Student: What is the target, and where does the binder sit?

Tutor: It is the phosphatase-like domain of a beta-lactamase hydrolase-like protein from Pseudomonadota. The binder, a nanobody, sits on two helices, the loop between them and the chain's C-terminal end.

Student: The target sequence is: MAILKLDEHLYISPQLTKADAEQIAQLGIKTVICNRPDREEESQPDFAQIKQWLEQAGVTGFHHQPVTARDIQKHDVETFRQLIGQAEYPVLAYCRTGTRCSLLWGFRRAAEGMPVDEIIRRAQAAGVNLENFRERLDNARV

The starting nanobody, numbered sequentially rather than by an antibody scheme, is: EVQLVESGGGVVQPGGSLRLSCVASRIISPIKYMAWYRQTPGNQRDWLATINLLGFTFYADSVKGRFTVSRDNAKNTVYLQMNSLRPEDTALYYCRDDKRKYWGQGTLVTVSS

Co-folded model of the target and the binder:
Amino acid sequence: MAILKLDEHLYISPQLTKADAEQIAQLGIKTVICNRPDREEESQPDFAQIKQWLEQAGVTGFHHQPVTARDIQKHDVETFRQLIGQAEYPVLAYCRTGTRCSLLWGFRRAAEGMPVDEIIRRAQAAGVNLENFRERLDNARV
Amino acid sequence: EVQLVESGGGVVQPGGSLRLSCVASRIISPIKYMAWYRQTPGNQRDWLATINLLGFTFYADSVKGRFTVSRDNAKNTVYLQMNSLRPEDTALYYCRDDKRKYWGQGTLVTVSS
């Protein structure tokens, strides 16, 4: 299970488990954002359980912003940006595979002017393949 | 179609500075994303920096802290200030309308003693 840095002050991960608490403490993570709806899978720890485990690791900020990759809209991207902007750093965002949180980040960076190739490169370095979303990312460059 | 012309390249010693310019013409509206790239022989063009219409900037790690991109919208011009130049910065430098994907012709920068 890899918690990897995506951007200044931002880490991403697949679904967190209790086993991740030690690494989260070692990284000094202060805020956790979950982009995964509860009950997507039977074995999935829900967000309340993640909060209980990670409070003991020093995390003090917890936000649940569930989305699906298909339905991410401009307002979802803006909500994610605001959560990060108001957060105590560093921030860790997670979903099932890291894709949804990386897309929320990527759409914001695209709108700001980061090249899509660079967005995809940085996401890949953080363990997430955004190649299938290239056209949507390019369209976010307004 | 937009036309981009780079200038300001030349020969400079290691540790020196150069300022590149990119002038845009044949435009109907200001260019939203202007980017600088560079290319060495046999390699793909590498992205260096982008500036958007509001002046927000992004830099590749290899040049962050040494290069500064800026724009003058009244002159339809984007600049790349390159400081602390190294021999490995020797390349053909291009500007690009990064939304419409139009390239300039390039300007050569050579860093050598």

How do we know what a mutation does?

Tutor: All structures and mutation effects here are computed predictions, not measurements.

Student: I'll put binder positions in my questions. What does T50->Y in CDR2 do?

Tutor: It gives a predicted loss. T50 only grazes target G113 and P115, and with tyrosine no reliable pose emerges. There may be too little room for a ring.

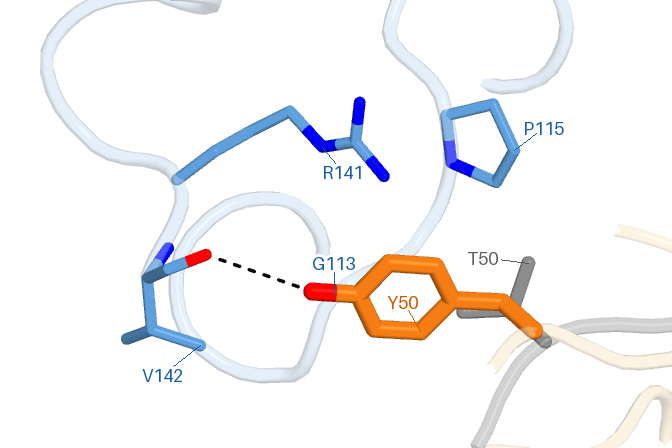
T50->Y near target G113, P115, R141 and V142, with the old side chain gray, the new one orange and target residues blue. These views use one predicted model apiece and draw its polar contacts as dashes; the text goes by what most predictions agree on, which may be fewer bonds.

Student: What about F56->I, also in CDR2?

Tutor: That variant is predicted to bind far better and becomes the best design so far. Both side chains rest against target E112, while binder D61 now approaches the like-charged target E118. Neither explains the gain, though the smaller, branched isoleucine may fit more comfortably.

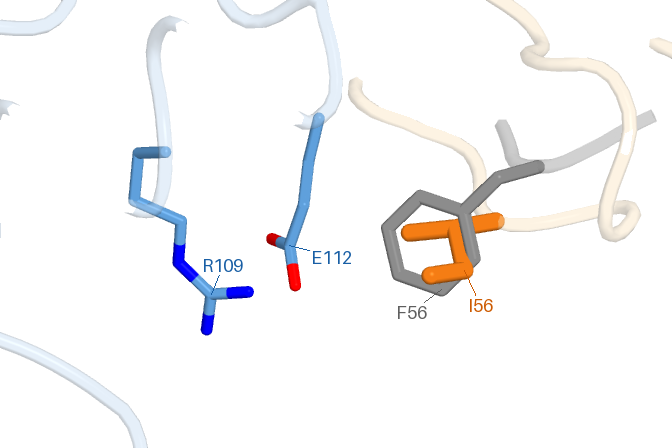
F56->I beside target R109 and E112.

Student: Keeping I56, what about T50->P?

Tutor: A large predicted loss. The contact moves from target G113 to P115, and the pose shifts. Binder N52 gains a hydrogen bond to the target's V142 backbone, but binder K32 loses its own, and binder Y33 lets go of target A111. Proline may distort the strand supporting CDR2.

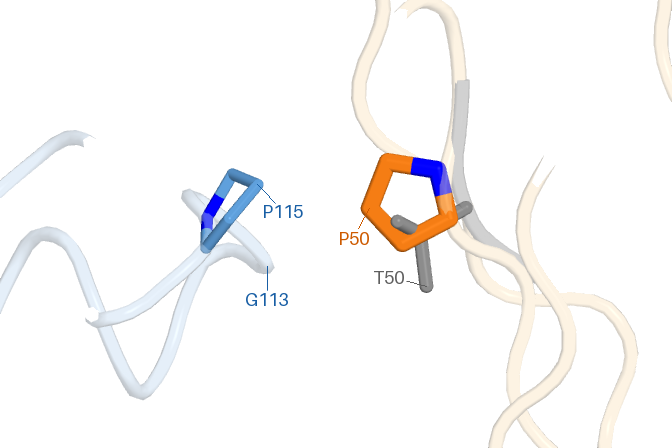
T50->P near target G113 and P115, with the old binder laid onto the new pose.

Student: And K99->L in CDR3?

Tutor: This brings a predicted gain, so L99 joins I56 in the best design so far. The lysine lies against target V142, whereas leucine lies against R141. It plausibly suits that arginine's hydrocarbon stem while removing a positive charge nearby.

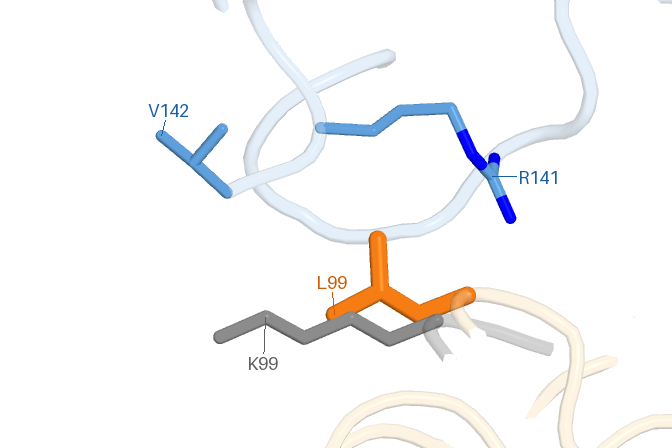
K99->L beside target R141 and V142.

Student: What if Y33->N in CDR1 and F58->N in CDR2 come together?

Tutor: The pair is predicted to bind far worse. Binder Y33 covers target A111, E112, G113 and R141, and F58 covers target R109 and E112 through M114. With two asparagines, the pose is uncertain. Small polar groups probably cannot replace that ring surface, but neither mutation can be blamed individually.

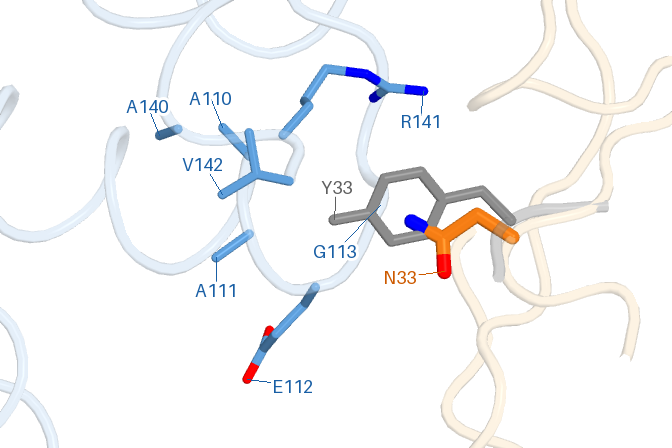
Y33->N near target A110 to G113 and A140 to V142, with the variant laid onto the earlier pose.

Student: How about F58->Y with L99->V?

Tutor: The predicted loss is large. One mutation adds a hydroxyl to the ring over target G113 and M114, and the other shortens the side chain against target R141. No dependable pose results, and this variant cannot separate their effects.

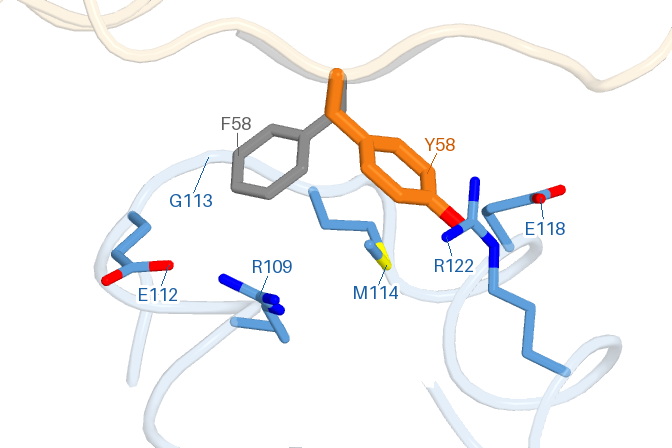
F58->Y near target R109, E112 to M114, E118 and R122, with the variant laid onto the earlier pose.

Student: What does N52->W do in CDR2?

Tutor: It is predicted to bind much worse. Asparagine hydrogen-bonds to the target's E112 backbone, while tryptophan leaves the nanobody without a clear placement. A bulky ring probably cannot preserve that close polar contact.

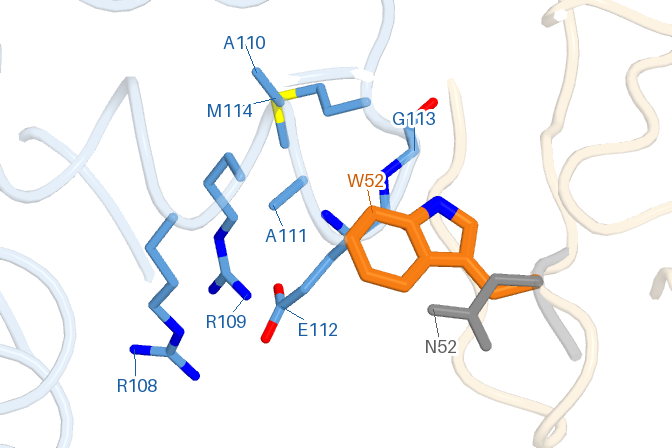
N52->W near target R108 to M114, with the variant laid onto the earlier pose.

Student: And F58->W?

Tutor: Here the prediction is a large loss. Tryptophan still covers target E112, G113 and M114 but misses R109, and binder I56 loses touch with target E112. The larger ring may disturb its neighbor's fit.

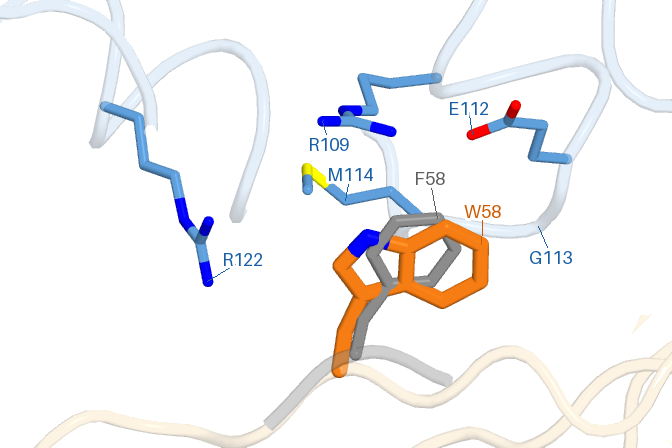
F58->W near target R109, E112 to M114 and R122.

Student: What happens with Y33->Q?

Tutor: The variant is predicted to bind far worse. Glutamine keeps target G113 and hydrogen-bonds to R141 and the V142 backbone, but gives up tyrosine's contacts with A111 and E112. Binder L99 reaches target V142, while binder K32 loses it. The new bonds apparently cannot make up for a broad, flat ring.

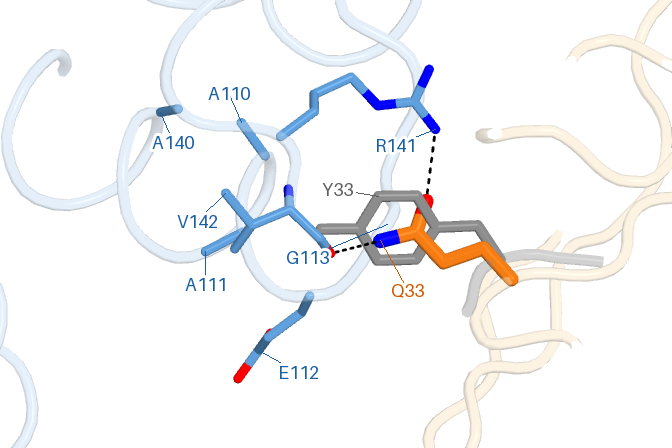
Y33->Q near target A110 to G113 and A140 to V142.

Student: And F58->Y by itself?

Tutor: A large predicted loss, even with L99 intact. Tyrosine keeps phenylalanine's contacts and adds a hydrogen bond to target E112, yet binder I56 comes away from that residue, as it does with tryptophan. This spot may not accommodate anything larger than phenylalanine.

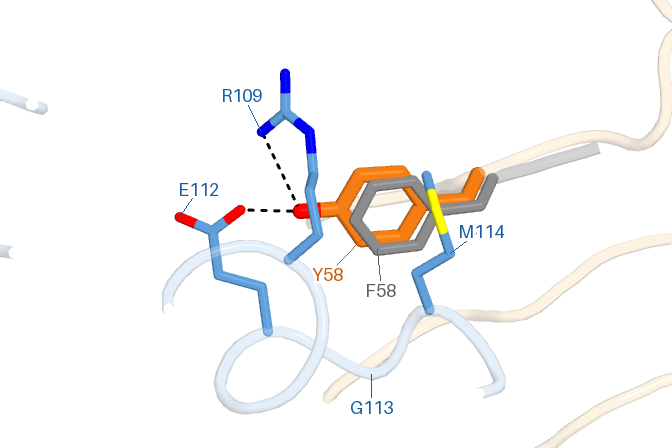
F58->Y beside target R109 and E112 to M114.

Student: What about Y33->F together with G55->L in CDR2?

Tutor: They are predicted to bind better, and both are carried into the best design so far. Phenylalanine stays against target E112, G113 and R141 but drops A111, so tyrosine's hydrogen bond to that backbone looks dispensable. Position 55 has no lasting target contact before or after. The contacts don't reveal which mutation supplies the gain.

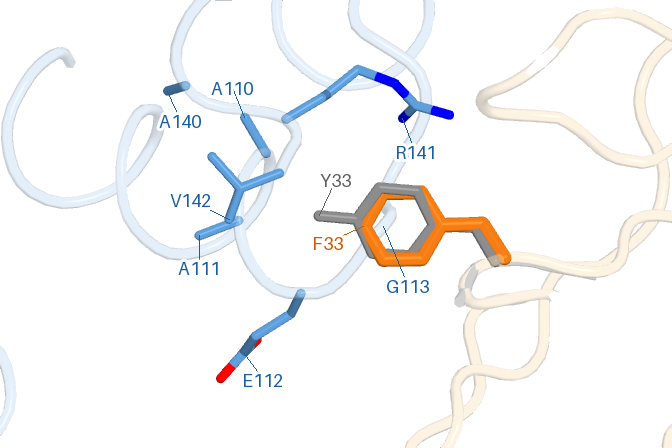
Y33->F near target A110 to G113 and A140 to V142.

Student: Next, N52->H with F58->M?

Tutor: That combination gives a predicted loss. Histidine touches target E112 without asparagine's backbone hydrogen bond, and methionine keeps target E112 through M114 but not R109. Binder K32 gains a bond to the target's R141 backbone. The missing bond at 52 may matter, though the two effects are entangled.

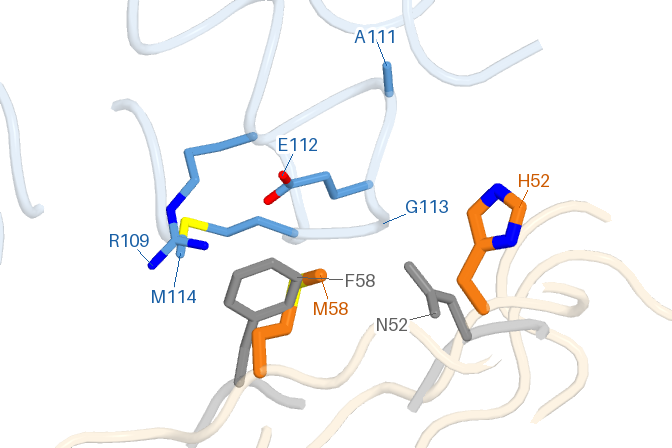
N52->H and F58->M near target R109 and A111 to M114.

Student: And F58->L?

Tutor: Predicted binding is about unchanged, so F58 stays. Leucine also holds target E112 through M114 and misses R109. Meanwhile binder K32 bonds to the target's R141 backbone and binder L99 reaches target V142. A nonpolar side chain of modest size seems sufficient here, even without a ring.

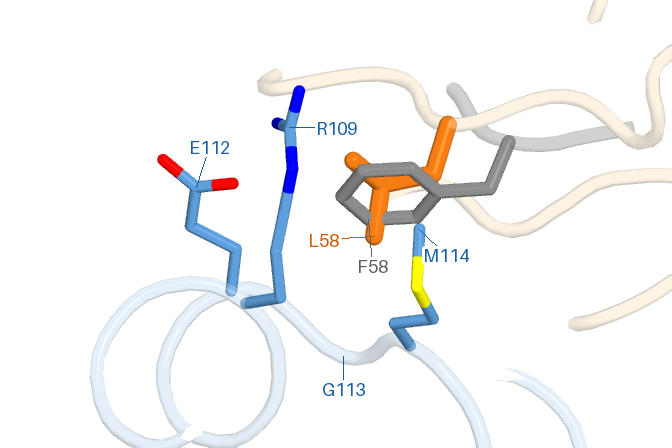
F58->L beside target R109 and E112 to M114.

Student: What does F33->Q do?

Tutor: It leads to a large predicted loss. Glutamine touches target G113 and hydrogen-bonds to R141, but the ring's packing against E112 and R141 disappears. Binder K32 again loses its bond to the target's V142 backbone, suggesting that a ring at 33 also steadies its neighbor.

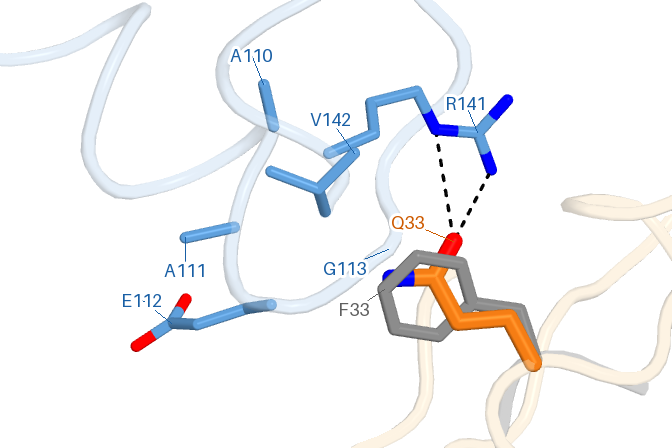
F33->Q near target A110 to G113, R141 and V142.

Student: And D98->N in CDR3?

Tutor: It is predicted to bind worse. Aspartate's salt bridge with target R141 gives way to a backbone hydrogen bond. Binder K32 also bonds to that arginine's backbone, but binder K101 now lies near its positive charge. Since asparagine has nearly the same shape, the lost negative charge is the likely cause.

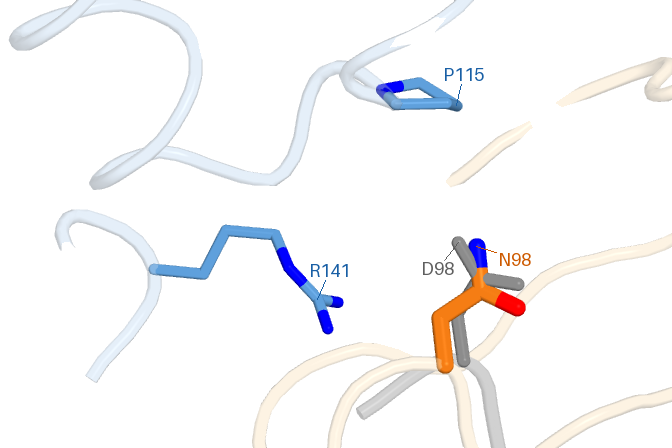
D98->N near target P115 and R141.

Student: Which design is best overall?

Tutor: The one carrying Y33->F, G55->L, F56->I and K99->L. It has a confident modelled interface and is predicted to bind far better than the start.

Its sequence is: EVQLVESGGGVVQPGGSLRLSCVASRIISPIKFMAWYRQTPGNQRDWLATINLLLITFYADSVKGRFTVSRDNAKNTVYLQMNSLRPEDTALYYCRDDLRKYWGQGTLVTVSS

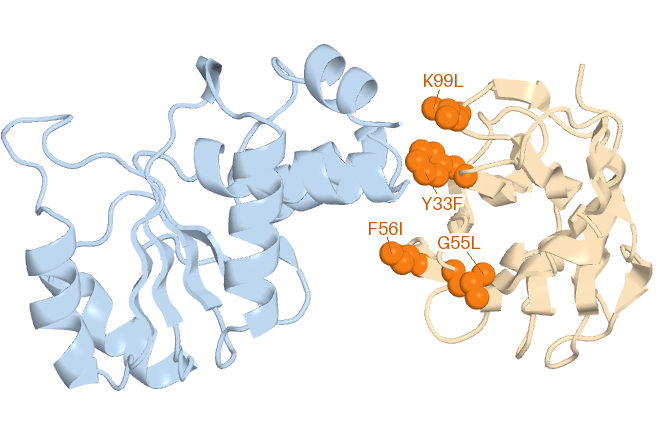
The final complex, with the target pale blue, the binder pale orange and side chains that differ from the start as orange spheres.

Student: So what does this target want from a binder?

Tutor: The predictions favor snug, nonpolar cover over target E112 through M114. On the binder, that means an aromatic ring at 33, phenylalanine or leucine at 58, and isoleucine over phenylalanine at 56. They also favor keeping T50 against target G113 and N52 bonded to the target's E112 backbone.

At the target's tail, they favor binder D98 pairing with R141, L99 lying alongside it, and K32 holding the V142 backbone. Though never varied, binder W47 also rests on target P115 and E118, binder Y59 makes a backbone hydrogen bond with target R122, and binder D61 forms a salt bridge with target R121.

They disfavor bulky rings at 50 and 52, proline at 50, tyrosine or tryptophan at 58, glutamine at 33 and losing the charge at 98. In these models, an added hydrogen bond does not compensate for lost packing.